Student: The target is an FHA domain-containing protein from Corynebacterium.

Target sequence: MRATVEISSIDDVPEALRALTDREPSEWVALRAVDTTPGGKLRVYAGRLAGRHQPGPNGTLAAELRVAPGAQVTVWVESGHEHYVLAQSEGLRLDGTALERGQVGRIAAGHLAVTLRNTGEETGRALLFGRVS

Starting nanobody sequence: QVQLVESGGGLVQAGGSLRLSCAASGFFRNVWRMEWYRQAPGKEREGVGIIDYDGHGTRYADSVKGRFTISRDNAKNTVYLQMNSLKPEDTAVYYCNVETNEGDKDDDDYWGQGTQVTVSA

This is the structural model for those sequences.
Amino acid sequence: MRATVEISSIDDVPEALRALTDREPSEWVALRAVDTTPGGKLRVYAGRLAGRHQPGPNGTLAAELRVAPGAQVTVWVESGHEHYVLAQSEGLRLDGTALERGQVGRIAAGHLAVTLRNTGEETGRALLFGRVS
Amino acid sequence: QVQLVESGGGLVQAGGSLRLSCAASGFFRNVWRMEWYRQAPGKEREGVGIIDYDGHGTRYADSVKGRFTISRDNAKNTVYLQMNSLKPEDTAVYYCNVETNEGDKDDDDYWGQGTQVTVSA
């Protein structure tokens, strides 16, 4: 399912979630592309994602994603969480919704996956936050 | 035009089992993901499980792990949801969702109309 994405700003992301990116991250883990390999990679600052785990407040997630030029990756997420994706590069689409650099896409709880597509020619960069909703 | 038809819903006692089907009528191009969602009265629609067409496997919501199983029959373009050990909390309208590979459109997302599952105590 492609999620309904609400466009917002970094100020709408809870400060406690944003602060999690100051923590030591996990090692990188590769993400499969929908149609090609390699698709991208992620690392976790707090919470559990893609087989990586870092300590953090209960019911929270903070991660960094990189998506190869032209690639589309799926990240398997907790359905009990709402999620925020901050675009740090141009050309990113979150579940089909374009995000400009600096924009945040918000996704309500209830989804088991989110899909990030990089239509650009440079490595796509994004932050992913989640919290129990 | 592609249409999805869910079936197999009904009334069942707690502890019982049901098998839901999601059959595609029409032509699908390169299905790459099929999902089951549910929506209980007064609640937001939530994901139940995913099966990736390319063989990446399955994923389930924590609330249904070990009780629900997704399978598919590619020859029939049908996805199944086997629901065991049903609880009253599983009462909801169940929807299937099909995603196809990128064609010439960004919104390659198809839904059925849903099938009601009611689990009595």

Tutor: All structures and outcomes here are computed, so statements about binding describe predicted interface quality, with no experiment behind them.

Student: What happens with G47→N and G49→D in the binder's framework, D52→R in CDR2 and D106→A in CDR3?

Tutor: This variant is disfavored by the calculation. Neither it nor the starting design can be placed reliably on the target, so there are no contacts to explain the difference. The starting design remains the parent.

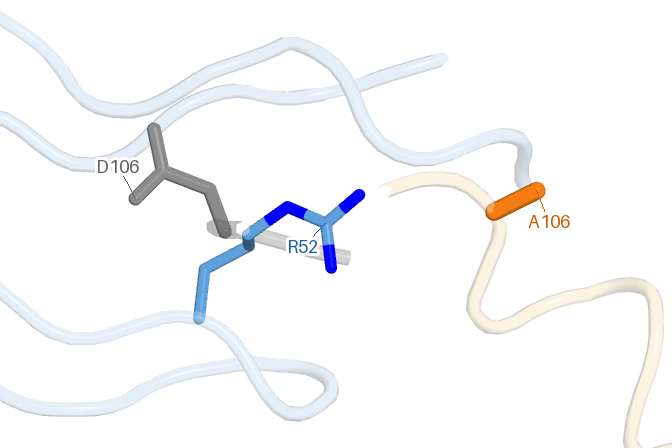
D106→A near target R52, with the old binder laid onto the new pose, the old side chain gray, the new one orange and the target blue. Only one of the repeated predictions is pictured each time, with dashes for its possible hydrogen bonds; only those that persist from model to model count as bonds in the text.

Student: How about framework G49→A, D54→L in CDR2, and E99→F and D106→E in CDR3?

Tutor: Predicted binding is improved, and this becomes the parent. A defined pose appears: L54 rests against target V34, F99 lies against target R2 and D95, and E106 forms a salt bridge with target R117. A49 only grazes target L112. Replacing acids with hydrophobic groups plausibly suits the valine and avoids repulsion from target D95, although no single substitution can be credited.

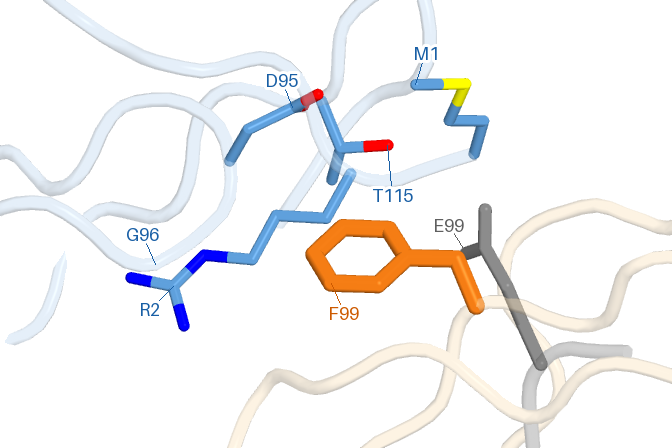
E99→F with target M1, R2, D95, G96 and T115.

Student: And D52→N in CDR2, with D107→S and D109→H in CDR3?

Tutor: That is inferior by the score, so the parent stays. In the parent, D52 touches target W76, D107 pairs with target R93 and R117, and D109 hydrogen-bonds to the backbone of target R2. The variant has no dependable pose. Losing the acid between two arginines is one possible cause.

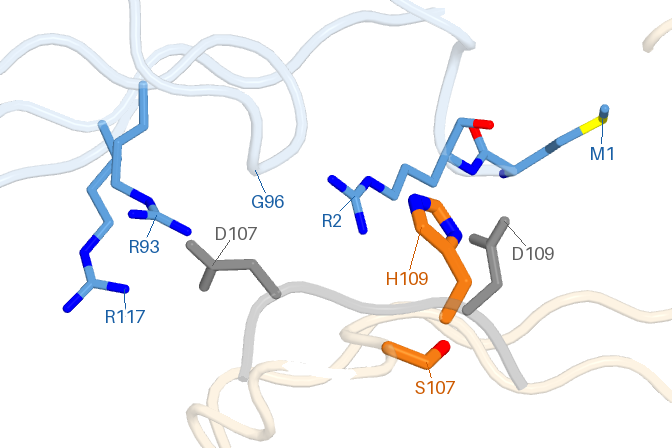
D107→S and D109→H laid onto the parent's pose, near target R2, R93 and R117.

Student: What of N97→F, F99→N, D108→Q and D109→I, all in CDR3?

Tutor: Predicted binding is reduced, and none is kept. The parent holds the target's N-terminus through hydrogen bonds from N97 and D109 to the backbone of target M1 and R2, while F99 covers target R2 and D95. D108 makes little contact. Disturbing this cluster may be why the variant's placement becomes uncertain.

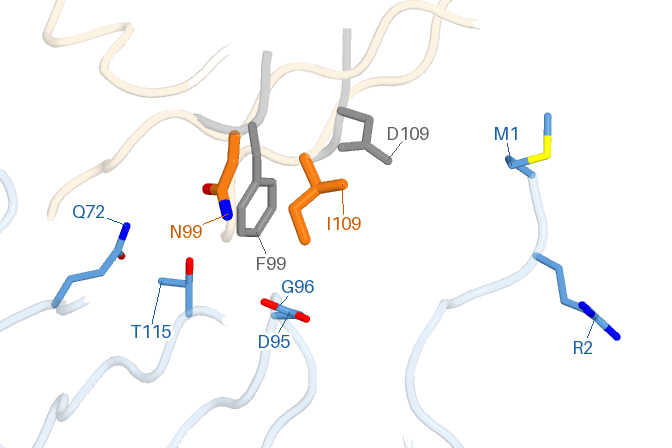
D109→I and F99→N near target M1, R2, D95 and T115.

Student: Suppose framework V48→Y comes with N97→I and D108→W in CDR3?

Tutor: The calculation strongly disfavors it, leaving the parent in place. V48 and D108 only brush target L112 and R2, respectively, and large rings may not fit there. Isoleucine also cannot reproduce the side-chain hydrogen bond from N97 to target M1. Without a reliable variant pose, these remain inferences.

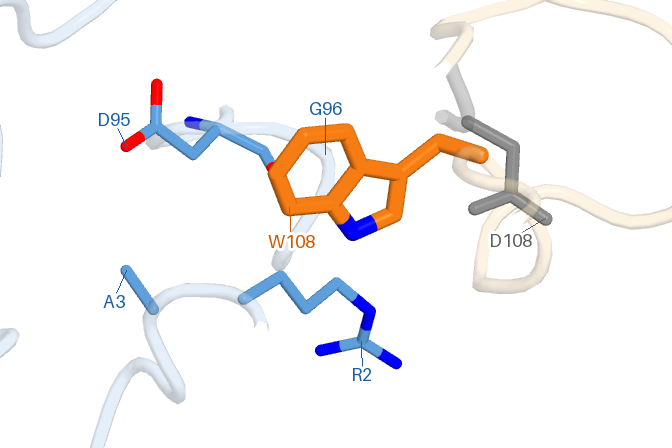
D108→W with target R2, A3, D95 and G96.

Student: What does D109→N in CDR3 do alone?

Tutor: It is superior by the score and is carried forward. D109 lies against target M1 and R2, whereas N109 has no lasting contact, and the pose shifts. Framework Y37 now packs against and hydrogen-bonds to target H111, and R59 reaches the backbone of target L112. Meanwhile, binder W32 leaves target R117, and binder R33 and E35 lose their hydrogen bonds to target M1. The benefit seems to come from reseating the whole binder.

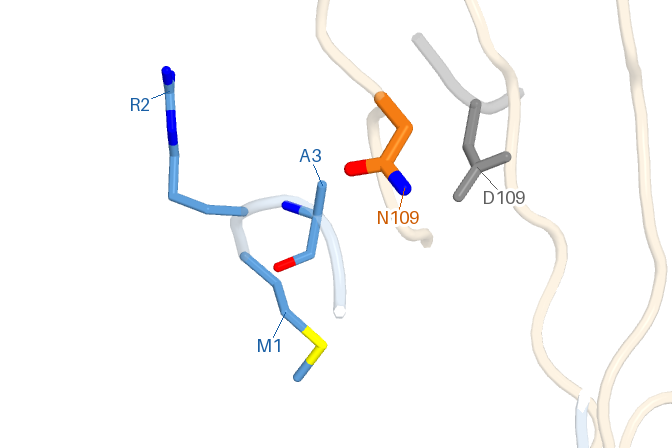
D109→N with target M1, R2 and A3.

Student: What about I50→A and D52→L in CDR2, plus N101→K in CDR3?

Tutor: This variant is favored by the calculation and becomes the parent. N101 hardly reaches target R117, but K101 makes a salt bridge with target D35 and a hydrogen bond to the backbone of target G70. L52 trades a hydrogen bond to target T74 for packing on that residue, and offers target W76 a nonpolar neighbor.

A50 keeps its contact with target W76 while releasing target L112 and A113, perhaps making room for the new hydrogen bond from binder R33 to the A113 backbone. Elsewhere, the E106 backbone engages target R93, while binder L54 and R59 lose contacts. The three substitutions share the credit.

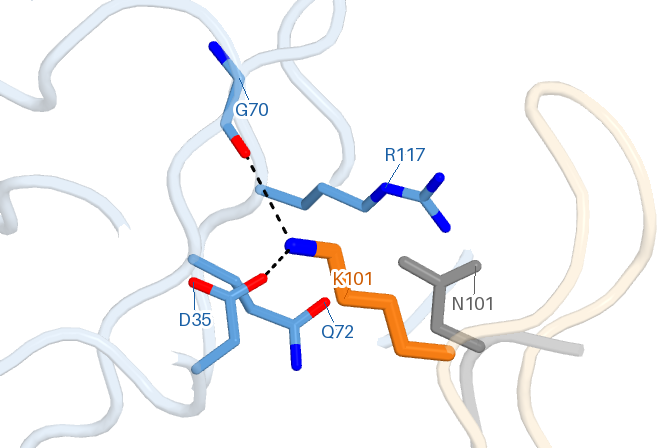
N101→K with target D35, G70, Q72 and R117, the old binder laid onto the new pose.

Student: And K105→T in CDR3?

Tutor: Predicted binding is essentially unchanged, and the parent is retained. Both lysine and threonine merely skim target R93, which suggests that this side chain contributes little.

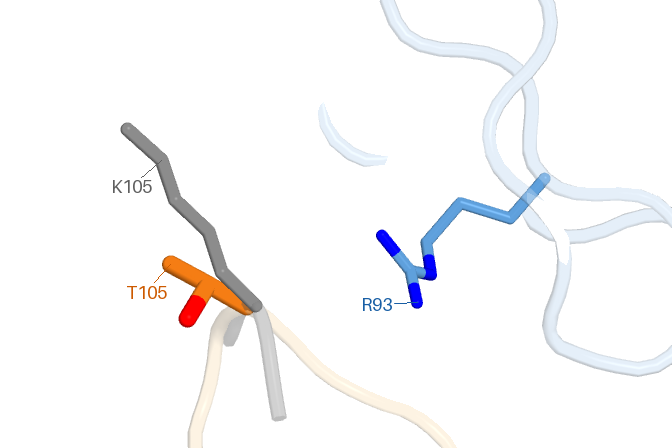
K105→T beside target R93.

Student: How does G47→S in the framework fare?

Tutor: Predicted binding is sharply reduced, so glycine stays. G47 makes a backbone-to-backbone hydrogen bond with target G110, and with serine no trustworthy pose remains. Glycine probably allows a close approach or a backbone shape that even a small side chain prevents.

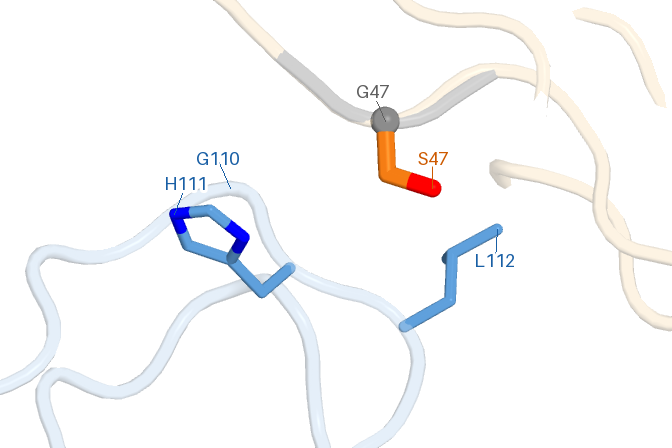
G47→S laid onto the parent's pose, with target G110, H111 and L112.

Student: What about L52→T in CDR2, with K101→H, D104→H and D108→Q in CDR3?

Tutor: It is inferior by the score and is dropped. T52 still meets target T74 and W76, and binder position 104 stays peripheral. H101, however, rests on target R117 and gives up lysine's links to target D35 and G70. D108, which in this parent forms salt bridges with target R93 and R117, becomes a glutamine with no persistent partner. Losing both sets of charge pairs is the likeliest explanation.

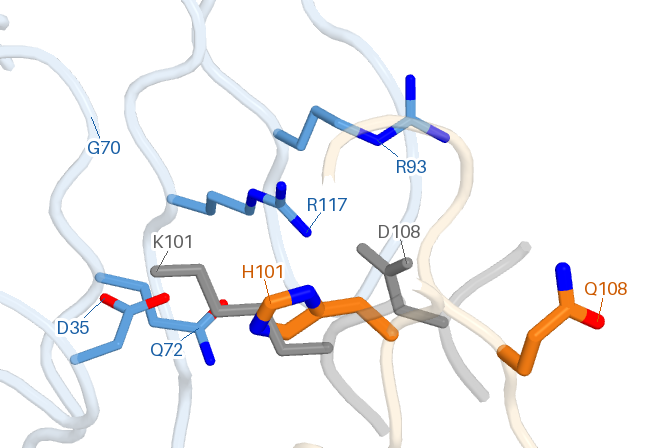
K101→H and D108→Q with target D35, G70, Q72, R93 and R117.

Student: And K101→D, K105→T and D108→K in CDR3?

Tutor: The score is about level, so the parent stands. The links from K101 to target D35 and G70 disappear, K108 just brushes target G96, and T105 has no stable contact. But the pose shifts, and D101 takes over the salt bridges to target R93 and R117. Binder W32 and L52 also find target D95 and T36, respectively. The arginine pair appears to accept an acid from more than one loop position.

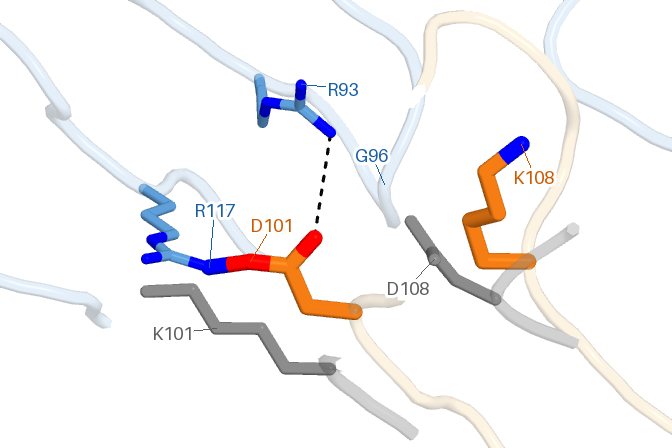
K101→D and D108→K with target R93, G96 and R117, the old binder laid onto the new pose.

Student: What follows from A50→M in CDR2, with F99→R, G103→P and D104→E in CDR3?

Tutor: The variant is heavily disfavored by the calculation and is not kept. M50 adds contact with target A113, R99 stays on target D95 and adds hydrogen bonds to its backbone and to target T4, and E104 remains marginal. Against that, P103 loses glycine's backbone hydrogen bond to target R117, and binder K101 ends up near that like-charged arginine. Binder R33, L52 and E106 also lose contacts. Crowding, an altered loop shape or repulsion could each outweigh the additions.

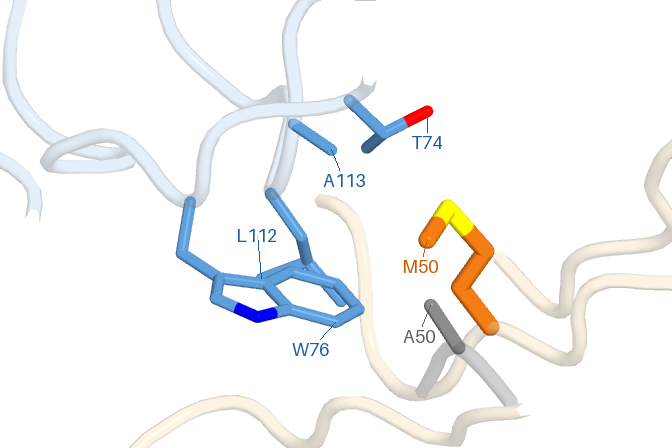
A50→M with target T74, W76, L112 and A113.

Student: How about L52→V and Y53→G in CDR2, with D107→G in CDR3?

Tutor: Predicted binding is about the same, and the parent continues. Valine preserves the packing against target T74 and W76, while Y53 and D107 have only glancing contacts to lose. Binder D108 loses its salt bridge to target R117, possibly offset by a new hydrogen bond from binder H56 to the backbone of target R32.

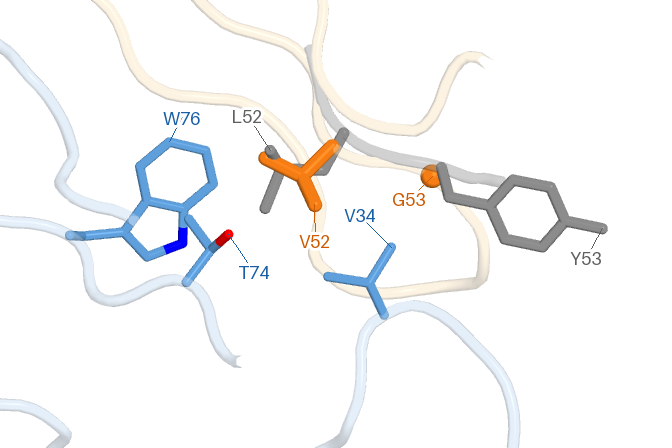
L52→V and Y53→G with target V34, T74 and W76.

Student: And G55→A in CDR2, with D104→E and K105→G in CDR3?

Tutor: The calculation has no clear preference, so nothing is carried forward. Binder position 55 grazes target R32 either way, and positions 104 and 105 lose only faint contacts with the target's arginines. D108 gives up its bridge to target R93, suggesting that partial loss of this pairing is tolerable.

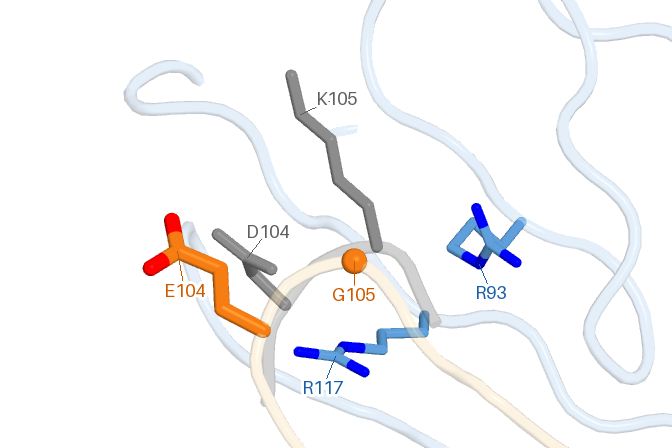
D104→E and K105→G with target R93 and R117.

Student: What about F28→T in CDR1, with D104→P, K105→T and D107→S in CDR3?

Tutor: Predicted binding is improved, making this the parent. Where D104 scarcely meets the target's arginines, the P104 backbone hydrogen-bonds to target R93. Binder positions 28, 105 and 107 make little or no contact before or after. Elsewhere, W32 gains target T74, F99 gains target T115, and R45 hydrogen-bonds to the backbone of target R2. Proline may hold the loop in a useful shape, though its effect is not isolated.

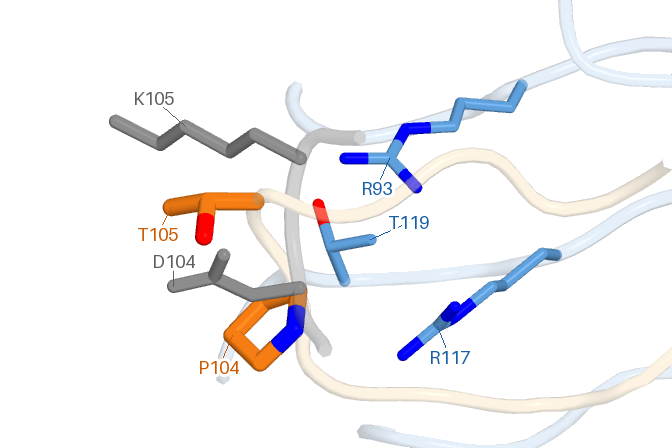
D104→P and K105→T with target R93, R117 and T119.

Student: And R29→H in CDR1, L52→G in CDR2, and F99→G and D108→N in CDR3?

Tutor: That is far inferior by the score, and the parent is kept. In the parent, R29 pairs with target D35, and D108 with target R93 and R117. L52 covers target T74 and W76, and F99 covers target D95 and T115. Removing these charges and packing groups together probably explains why no convincing pose survives.

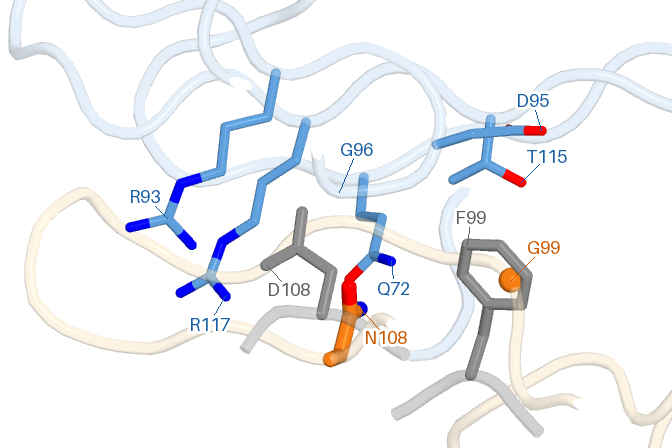
D108→N and F99→G laid onto the parent's pose, near target R93, D95, T115 and R117.

Student: Which design is best overall?

Tutor: The current parent, whose predicted binding is greatly improved over the start, with a confidently modelled interface. It carries F28→T, G49→A, I50→A, D52→L, D54→L, E99→F, N101→K, D104→P, K105→T, D106→E, D107→S and D109→N.

Final sequence: QVQLVESGGGLVQAGGSLRLSCAASGFTRNVWRMEWYRQAPGKEREGVAAILYLGHGTRYADSVKGRFTISRDNAKNTVYLQMNSLKPEDTAVYYCNVFTKEGPTESDNYWGQGTQVTVSA

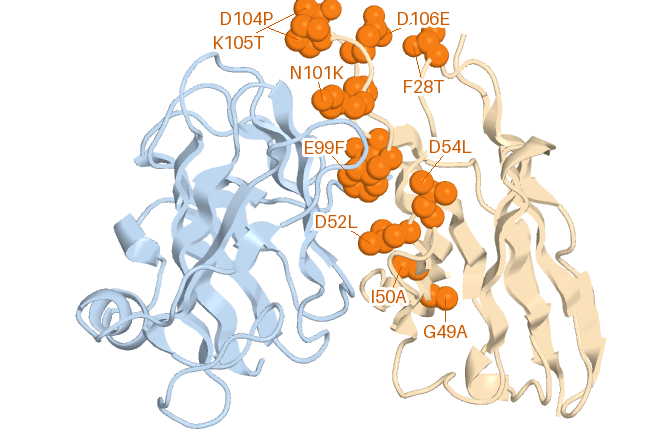
The final complex, with the target pale blue, the binder pale orange and side chains that differ from the start as orange spheres.

Student: So what does this target want from a binder?

Tutor: The predictions favor nonpolar packing across its strands. Binder W32 covers target V34, Q72, T74 and T115, aromatic F99 meets target D95 and T115, and small A50 and aliphatic L52 meet target W76. Valine also appears acceptable at 52.

Around that packing, they favor complementary charges: binder R29 and K101 for target D35, binder R33 for target D95, and a CDR3 acid such as D108 for target R93 and R117. The binder's backbone at 102, 104 and 106 also engages those arginines. The framework contributes too, with G47 against target G110, Y37 on target H111, and R45, Y95 and W111 around target M1.

The calculations argue most directly against replacing G47, even with serine. Less certainly, because those substitutions come in groups, they disfavor leaving the arginine pair without an acid, replacing F99 with a polar residue or glycine, and putting proline at 103.